# Designing an antibody against a DUF4177 protein

The target is a DUF4177 domain-containing protein from Rhodobacterales: MSTWEYKVVPAPKKGTKVRGIKGPEERFAHTLETLMNEMGIIGWEFQRVEILPSLERSGLTGTTTEWRNILVFRRPRTEKN

The starting binder is an antibody Fv, with each chain numbered sequentially: VH: QVQLQQSDAELVKPGASVKISCKASGYGLTYYAIHWVKQKPEQGLEWIGYIMAVIDEIKYNEKFKGKATLTADKSSSTAYMQLNSLTSEDSAVYFCKMGLRSYWGQGTTLTVSS VL: DIVMTQSQKFMSTSLGNRVSVTCKASQNVGNRVAWFQQKPGQSPKTLIYSASTRNSGVPDRFTGSGSGTDFTLTINNVQSEDLAEYFCQQYYGETTTFGGGTKLEIK

Folding the sequences together gives this model.
């Protein structure tokens, strides 16, 4: 019986400098591609991007909503008999 | 150009521990799985495990659980492998490896000698 | 664990010939196979990933083929610098494993 495990990863905020890749848009795309391919190598399947609200403390008594960009991955659980 | 630079060769006595480093230059290691591989002379490659820092995931080959401990320092772009309770069976060249398209470190020779 | 078997430990050939190195997985691994070259005294070098995708800088005389359980690295027009040991690797399962290696000798 297969079940799923999930991994939630904060989205990268900026691209990593890479030789031969110019511009912030291209670097950012390369960073995301790297993360997705490396996750795939170790068995994680990309599912979707989400933007979810997170209530965070603001000052001593207040709260604020931070919107978090996240990547969701899953893989089959290894069955343990 | 990405390069993985491993620490120098080690000559150690049985029962000791050693910590081998693998430093990535050119790129950070945050988004890569860093694998460790053992090779004894005239033998094949044996996978020890990986660490993927961005997801705080460490996976070991069952054979090396308790023998090897993998860590990483994102700020210095360095992965580490500690080998404990060394015996002559641990004498080998150890490689770190980054990514699917694979950059390999130069290897670190470990000699365990009484 | 998924066992990767390279049944030929040694192969001998002549310059200009075609040689095929085989690797058999103990279960279906899709196309999640890589091939490495290790020259004497050097660290391994990735030739092929995803069963058939040539890594950057690898001569096109190296080709990978196969899927599922049976995989082949073919070296066309063998050159003297191809003297090396060749390993397959699966990265499908939770753990990765390597074949035992095939040493290529050039007469």
């Amino acid at each position: 019986m297969s079940t799923w495990e999930y991994k939630v990863v904060p989205a990268p905020k900026k691209g990593t400098k890479v030789r031969g890749i110019k511009g912030p848009e291209e670097r950012f795309a390369h960073t995301l591609e790297t993360l997705m391919n490396e996750m795939g190598i170790i068995g994680w399947e990309f599912q979707r991007v989400e933007i979810l609200p997170s209530l965070e403390r603001s000052g001593l008594t207040g709260t604020t909503t931070e919107w978090r960009n996240i990547l969701v991955f899953r893989r089959p659980r290894t069955e343990k008999n | 150009q990405v390069q993985l630079q491993q620490s120098d060769a080690e000559l150690v006595k049985p029962g000791a521990s050693v910590k081998i480093s693998c430093k990535a230059s050119g790129y950070g290691l945050t988004y890569y799985a860093i694998h460790w591989v053992k090779q004894k002379p005239e033998q094949g490659l044996e996978w020890i495990g990986y660490i993927m820092a961005v997801i705080d995931e460490i996976k070991y080959n069952e054979k090396f659980k308790g023998k090897a401990t993998l860590t990483a320092d994102k700020s210095s772009s360095t992965a580490y492998m500690q080998l404990n309770s060394l015996t002559s069976e641990d004498s080998a060249v150890y490689f770190c490896k980054m990514g699917l398209r694979s950059y390999w470190g130069q290897g670190t020779t470990l000699t365990v000698s009484s | 664990d998924i066992v990767m078997t390279q049944s030929q430990k040694f192969m001998s050939t002549s310059l200009g010939n075609r040689v095929s190195v085989t690797c058999k997985a103990s279960q279906n691994v899709g196309n999640r196979v890589a091939w490495f070259q290790q020259k004497p005294g050097q660290s391994p070098k990735t030739l092929i990933y995803s069963a058939s995708t040539r890594n950057s800088g690898v001569p096109d005389r190296f080709t990978g083929s196969g899927s599922g359980t049976d995989f082949t690295l073919t070296i066309n027009n063998v050159q003297s610098e191809d003297l090396a040991e060749y390993f397959c690797q699966q990265y499908y399962g939770e753990t990765t494993t390597f074949g035992g290696g095939t040493k290529l000798e050039i007469k």

The site centers on a helical stretch of the target carrying Thr31, Thr34, Leu35, Glu38, Met39, Ile41 and Ile42. Around it lie strand residues Lys7, Val9 and Arg75, and loop residues including Pro12, Thr16, Val18 and Trp44. The heavy chain makes most of the starting contacts, through its three binding loops (CDRs), while the light chain reaches target Gly40, Ile41 and Thr78.

All structures here, and all verdicts on whether a mutation helps binding, come from computation rather than measurement. Each trial is compared with its parent, the best design up to that point.

## Trial 1: heavy Arg32, Met55, Arg99 and Phe100

With heavy-chain arginine in place of both Tyr32 and Gly99, methionine in place of Ile55 and phenylalanine in place of Leu100, predicted binding is reduced. In the parent, heavy Tyr32, Gly99 and Leu100 surround target Glu38, and heavy Ile55 rests on target Lys7 and Met39. The variant cannot be placed reliably. Crowding near the helix is a possible cause, but no mutation can be singled out.

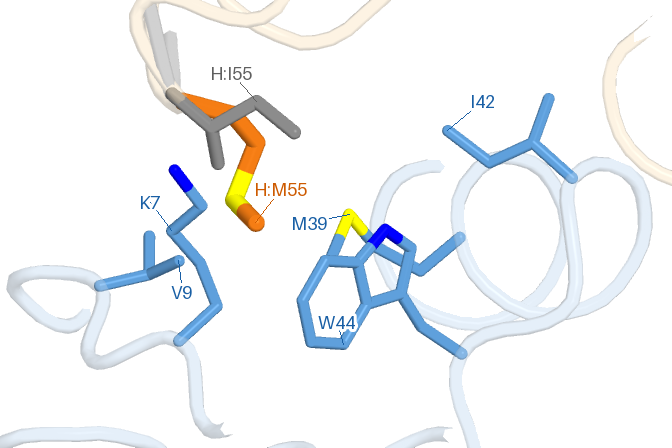
Methionine in place of heavy Ile55 near target Lys7 and Met39, with the old side chain gray, the new one orange and target residues blue. Here and below, any dashes link polar atoms that lie close in one sampled model; a bond that most other predictions lack is treated as absent in the text.

## Trial 2: heavy Lys32 and Tyr55

Heavy-chain lysine in place of Tyr32, with tyrosine in place of Ile55, is expected to reduce affinity. Again no dependable complex emerges. Lysine could in principle pair with target Glu38, but it gives up the ring that lies against that residue and Thr34. The bulkier heavy Tyr55 may also fit poorly.

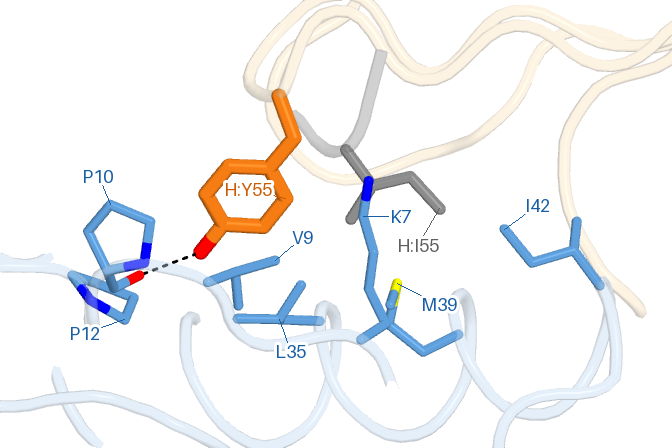
Tyrosine in place of heavy Ile55, with target Lys7, Val9 and Met39.

## Trial 3: heavy Asn52

Asparagine in place of heavy Met52 is predicted to be damaging. The methionine in CDR-H2 lies against target Glu38 and Met39, whereas the variant's position on the target is uncertain. Since this is a lone mutation, it suggests that a short, polar side chain cannot supply the packing needed here.

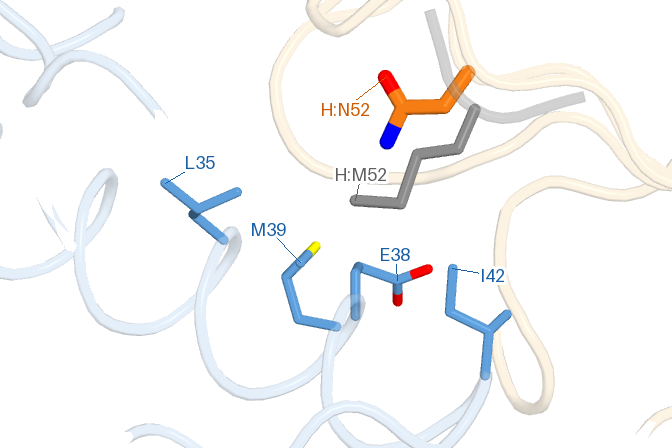
Asparagine in place of heavy Met52, overlaid on the parent's pose near target Glu38 and Met39.

## Trial 4: heavy Lys31 and Phe54

A variant with heavy-chain lysine in place of Tyr31 and phenylalanine in place of Val54 is predicted to bind more weakly. The parent's tyrosine nestles among target Pro12, Thr31 and Leu35, while its valine only grazes Val9 and Leu35. No trustworthy pose results. Putting a charge in this largely nonpolar niche may be costly, though the phenylalanine could contribute.

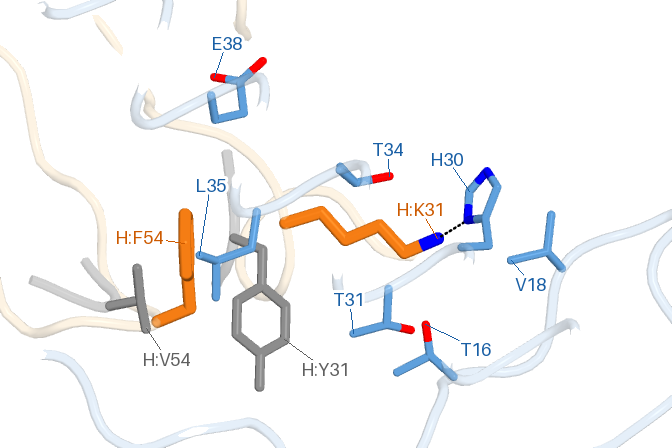
Lysine in place of heavy Tyr31 and phenylalanine in place of heavy Val54, with target Thr31, Thr34 and Leu35.

## Trial 5: heavy Asp28 and light Arg94

Aspartate in place of heavy Gly28, with arginine in place of light Glu94, is expected to enhance affinity. Heavy Asp28 touches target Thr16, where glycine made no lasting contact. Light position 94 trades its hydrogen bond to target Thr78 for packing against Arg75, and light Tyr91 leaves target Ile41. The added packing may help, but two positive charges now sit close together, so the contacts explain the gain only partly. Both mutations carry forward.

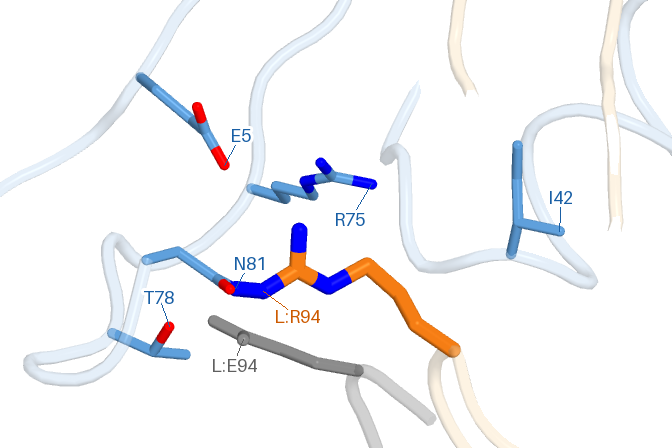
Arginine in place of light Glu94, with target Ile42, Arg75 and Thr78.

## Trial 6: heavy Ile100 and light Arg93

Isoleucine in place of heavy Leu100 and arginine in place of light Gly93 are predicted to be tolerated. Either hydrophobic side chain in CDR-H3 meets target Ile41, and the arginine, like the glycine, merely brushes target Ile41 and Ile42. With little changed, the parent stays.

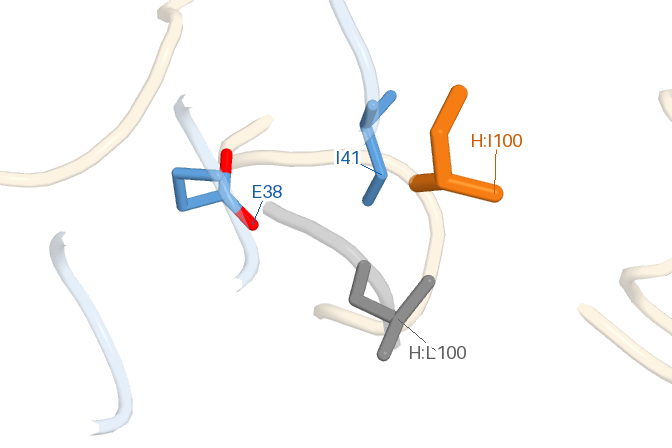
Isoleucine in place of heavy Leu100, with target Glu38 and Ile41.

## Trial 7: heavy His31 and Met57

Heavy-chain histidine in place of Tyr31, with methionine in place of Glu57, is expected to give a far weaker binder. The parent's glutamate hydrogen-bonds to target Trp44 and forms a salt bridge with Arg75, a pairing methionine cannot reproduce. Histidine also offers a smaller, more polar ring to target Pro12 and Leu35. The variant has no convincing pose, and either loss could be responsible.

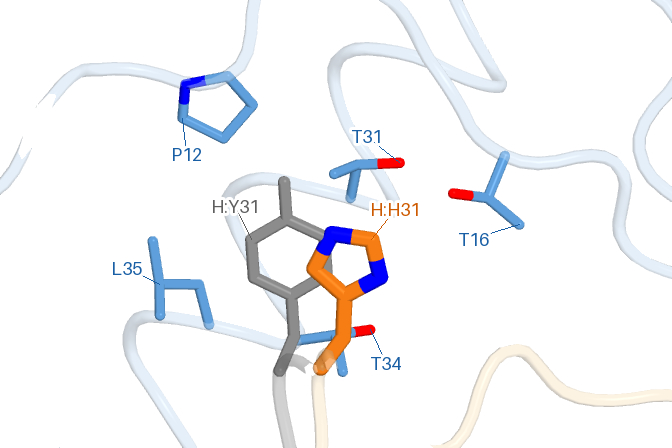
Histidine in place of heavy Tyr31, with target Pro12, Thr31 and Leu35.

## Trial 8: heavy Arg57 and Ile100

Predicted binding is sharply reduced by heavy-chain arginine in place of Glu57 and isoleucine in place of Leu100. The complex cannot be modelled with confidence. Because the isoleucine was accommodated in trial 6, suspicion falls on the arginine, which would turn attraction to target Arg75 into repulsion.

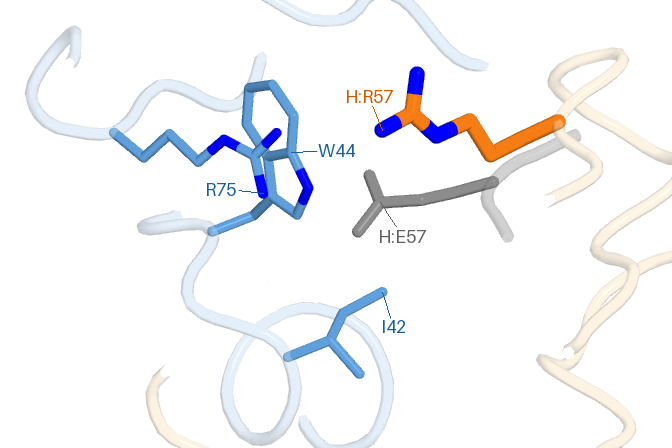
Arginine in place of heavy Glu57, with target Trp44 and Arg75.

## Trial 9: heavy Leu33

With leucine in place of heavy Ala33, the antibody is predicted to bind far more tightly. This CDR-H1 residue keeps its backbone hydrogen bond to target Glu38 and now also packs against Ile41 and Ile42, although heavy Met52 loses touch with the latter. Leucine probably buries hydrophobic surface that alanine is too short to reach. The gain belongs to this one mutation, which joins the parent.

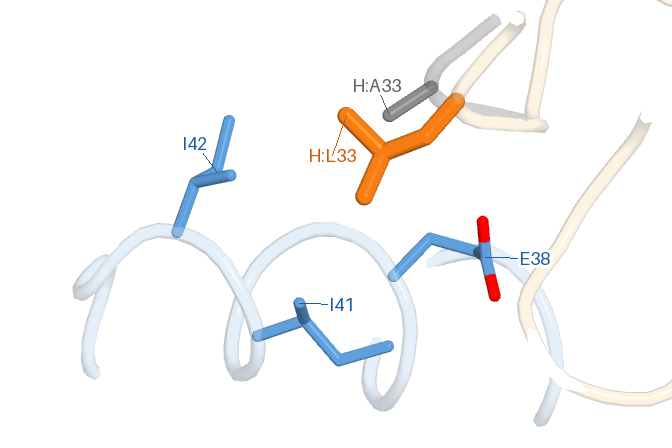
Leucine in place of heavy Ala33, with target Glu38, Ile41 and Ile42.

## Trial 10: heavy Val34, Tyr52, Leu54 and Lys101

Heavy-chain valine in place of Ile34, tyrosine in place of Met52, leucine in place of Val54 and lysine in place of Arg101 are together predicted to be advantageous. Heavy Leu54 settles onto target Val9 and Leu35, which valine scarcely reached, and heavy Tyr52 preserves the packing on target Glu38 and Met39. Heavy positions 34 and 101 stay clear of the target. Elsewhere, heavy Leu33 gains packing on target Glu38 and heavy Tyr27 leaves target Val18. Fuller hydrophobic coverage is a plausible explanation, though no mutation is isolated. All four carry forward.

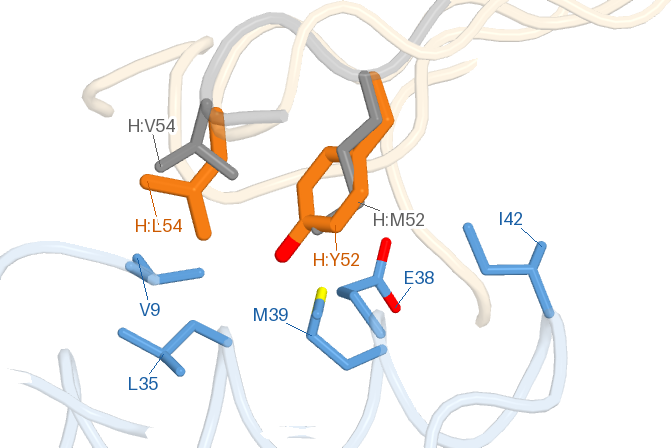
Tyrosine in place of heavy Met52 and leucine in place of heavy Val54, with target Val9, Leu35, Glu38 and Met39.

## Trial 11: heavy Glu26, Lys28, Asp55 and Gln57

Heavy-chain glutamate in place of Gly26, lysine in place of Asp28, aspartate in place of Ile55 and glutamine in place of Glu57 are expected to reduce affinity greatly. Heavy Asp55 gains a salt bridge to target Lys7 but lacks isoleucine's packing on Met39 and Trp44. Heavy Gln57 still hydrogen-bonds to target Trp44 but loses the Arg75 salt bridge. Heavy positions 26 and 28 change little in their contacts. Light Arg94 leaves target Ile42 for polar bonds with Glu5 and Pro76. The new bonds apparently cannot repay what is lost.

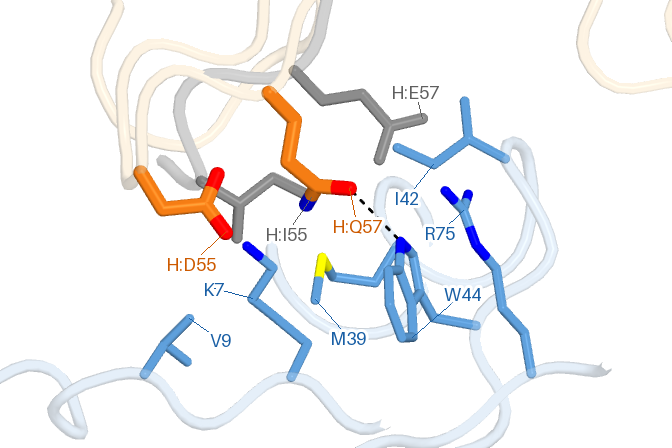
Aspartate in place of heavy Ile55 and glutamine in place of heavy Glu57, with target Lys7, Met39, Trp44 and Arg75.

## Trial 12: heavy Asn56 and light Thr31

Asparagine in place of heavy Asp56, with threonine in place of light Asn31, leaves predicted binding essentially unchanged. Neither position engages the target before or after, and the parent is retained.

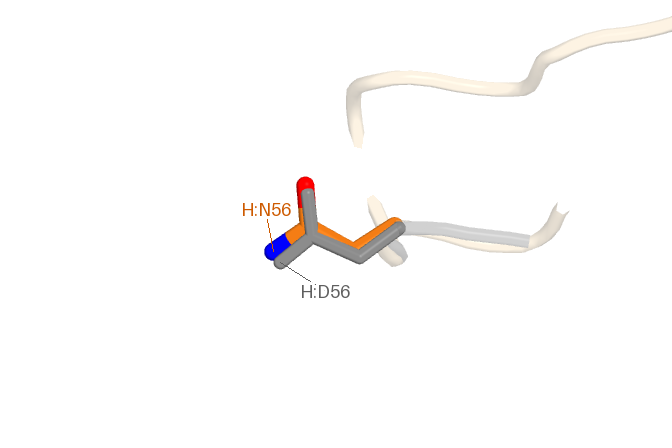
Asparagine in place of heavy Asp56, with no target residue near enough to show.

## Trial 13: heavy Ala30 and light Thr93

Alanine in place of heavy Thr30 and threonine in place of light Gly93 are predicted to be tolerated. The first position has no stable contact, and the second loses only a glancing one with target Ile41. Heavy Tyr27 regains target Val18 and light Arg32 bonds to the target's Gly40 backbone, without evident benefit. The parent stands.

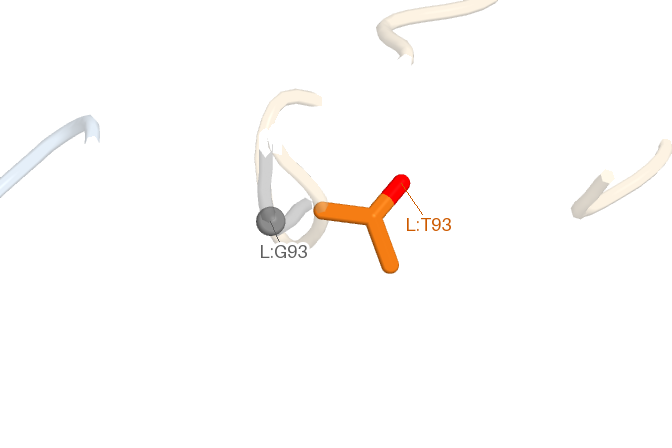
Threonine in place of light Gly93, with no target residue in range.

## Trial 14: heavy Phe31 and Lys57

The variant with heavy-chain phenylalanine in place of Tyr31 and lysine in place of Glu57 is expected to be a weaker binder. Phenylalanine keeps the ring's contacts with target Pro12, Thr16, Thr31 and Leu35. Lysine loses both bonds to target Trp44 and Arg75, making it the likelier cause. Gains elsewhere, including a backbone hydrogen bond between heavy Gly26 and target Arg19, do not compensate.

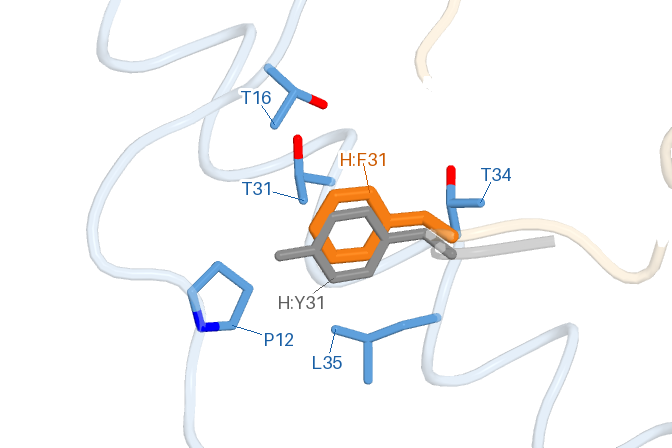
Phenylalanine in place of heavy Tyr31, with target Pro12, Thr16, Thr31 and Leu35.

## Trial 15: heavy Val50 and Arg59, light Asp32 and Phe94

Heavy-chain valine in place of Tyr50 and arginine in place of Lys59, with light-chain aspartate in place of Arg32 and phenylalanine in place of Arg94, are predicted to be damaging. Heavy Val50 falls short of target Ile42, and light Asp32 loses the hydrogen bond to the target's Ile41 backbone. Light Phe94 keeps target Ile42 and removes one positive charge beside Arg75, but heavy Arg59 introduces another. Several of these changes could share the blame.

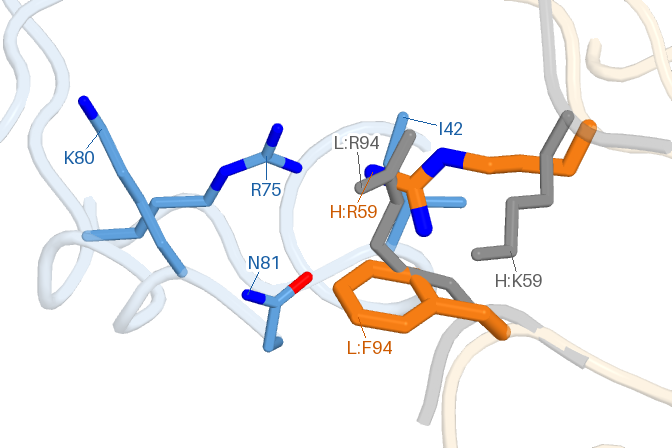
Phenylalanine in place of light Arg94 and arginine in place of heavy Lys59, with target Ile42 and Arg75.

## Trial 16: heavy Gly102 and light Thr52

Predicted binding is about the same with glycine in place of heavy Ser102 and threonine in place of light Ser52. Both positions lie off the interface. Heavy Tyr27 again picks up target Val18, a contact that seems to matter little, and the parent remains.

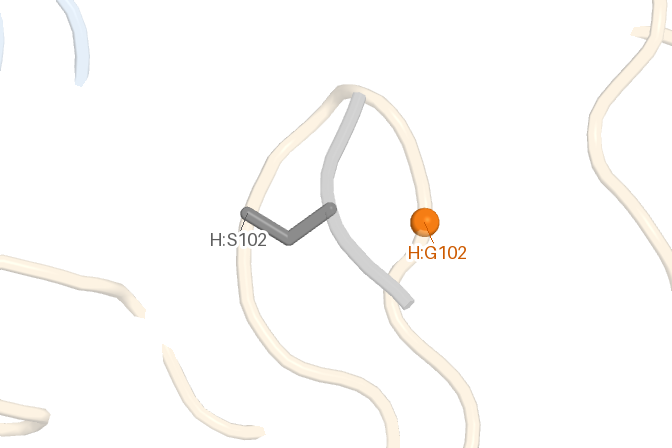
Glycine in place of heavy Ser102, with no target residue close by.

## Trial 17: heavy Arg31, Ser32, Phe54 and Trp59

With heavy-chain arginine in place of Tyr31, serine in place of Tyr32, phenylalanine in place of Leu54 and tryptophan in place of Lys59, the antibody is predicted to bind much more weakly. Heavy Arg31 hydrogen-bonds to target Thr16 and the Lys14 backbone but leaves Pro12. Heavy Ser32 meets target Glu38 instead of Thr34, heavy Phe54 adds target Met39, and heavy Trp59 reaches the target's tail. Heavy Asp28 loses target Thr16. The many new contacts do not explain the outcome; losing two aromatic rings beside the helix may outweigh them.

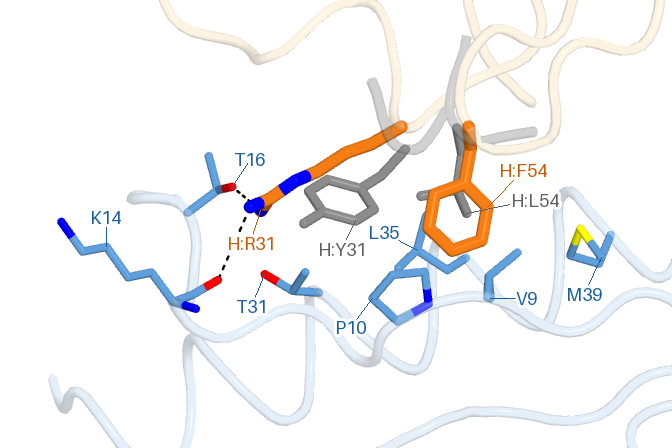
Arginine in place of heavy Tyr31 and phenylalanine in place of heavy Leu54, with target Val9, Lys14, Thr16 and Leu35.

## Trial 18: heavy Ile31, Gln33, Phe54 and Asn100

Heavy-chain isoleucine in place of Tyr31, glutamine in place of Leu33, phenylalanine in place of Leu54 and asparagine in place of Leu100 are expected to reduce affinity severely. Heavy Ile31 touches target Thr34 and Leu35 but misses Pro12, Thr16 and Thr31. Heavy Gln33 adds hydrogen bonds to target Glu38 while abandoning Ile41 and Ile42. Heavy Phe54 and Asn100 keep their predecessors' partners, though asparagine is a polar neighbor for target Ile41. Taken with trial 9, this suggests that heavy position 33 is better used for hydrophobic packing.

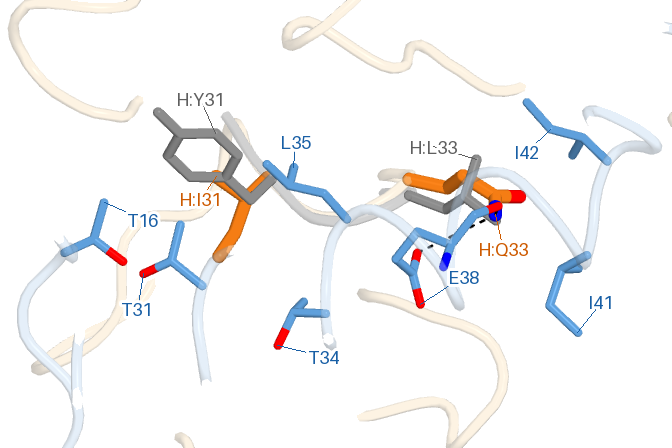
Isoleucine in place of heavy Tyr31 and glutamine in place of heavy Leu33, with target Thr31, Glu38, Ile41 and Ile42.

## The resulting design

The best design comes from trial 10 and carries heavy Asp28, Leu33, Val34, Tyr52, Leu54 and Lys101, plus light Arg94. Its interface is modelled with confidence, and it is predicted to bind far more tightly than the starting antibody.

Its sequence is: VH: QVQLQQSDAELVKPGASVKISCKASGYDLTYYLVHWVKQKPEQGLEWIGYIYALIDEIKYNEKFKGKATLTADKSSSTAYMQLNSLTSEDSAVYFCKMGLKSYWGQGTTLTVSS VL: DIVMTQSQKFMSTSLGNRVSVTCKASQNVGNRVAWFQQKPGQSPKTLIYSASTRNSGVPDRFTGSGSGTDFTLTINNVQSEDLAEYFCQQYYGRTTTFGGGTKLEIK

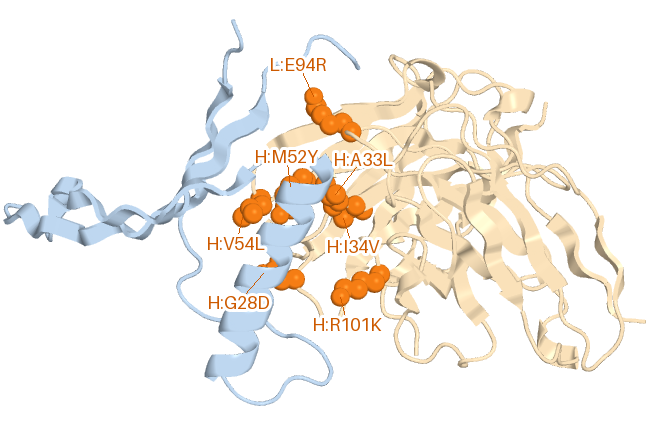
The whole final complex, with the target pale blue, the binder pale orange and side chains that differ from the start as orange spheres.

## What this target wants

The predictions favor hydrophobic coverage of the target's helix. The clearest case is leucine at heavy 33, which packs on target Ile41 and Ile42 while its backbone bonds to Glu38. They also favor methionine or tyrosine at heavy 52, against target Glu38 and Met39. Support is less direct for leucine at heavy 54 over target Val9 and Leu35, isoleucine at heavy 55 over target Met39, leucine or isoleucine at heavy 100 beside target Ile41, and tyrosines at heavy 31, 32 and 50.

At the edge of that surface, the predictions favor glutamate at heavy 57, paired with target Trp44 and Arg75. Every variant replacing it fares worse, although each carries other mutations. Heavy Asp28 and light Arg94 are favored as a pair, and light Arg32 supplies a hydrogen bond to the target's backbone.

The predictions argue against a positive charge at heavy 57, a short polar residue at heavy 52, and exchanging well-packed rings or hydrophobic side chains for extra polar bonds. Small changes confined to positions off the interface are expected to make little difference.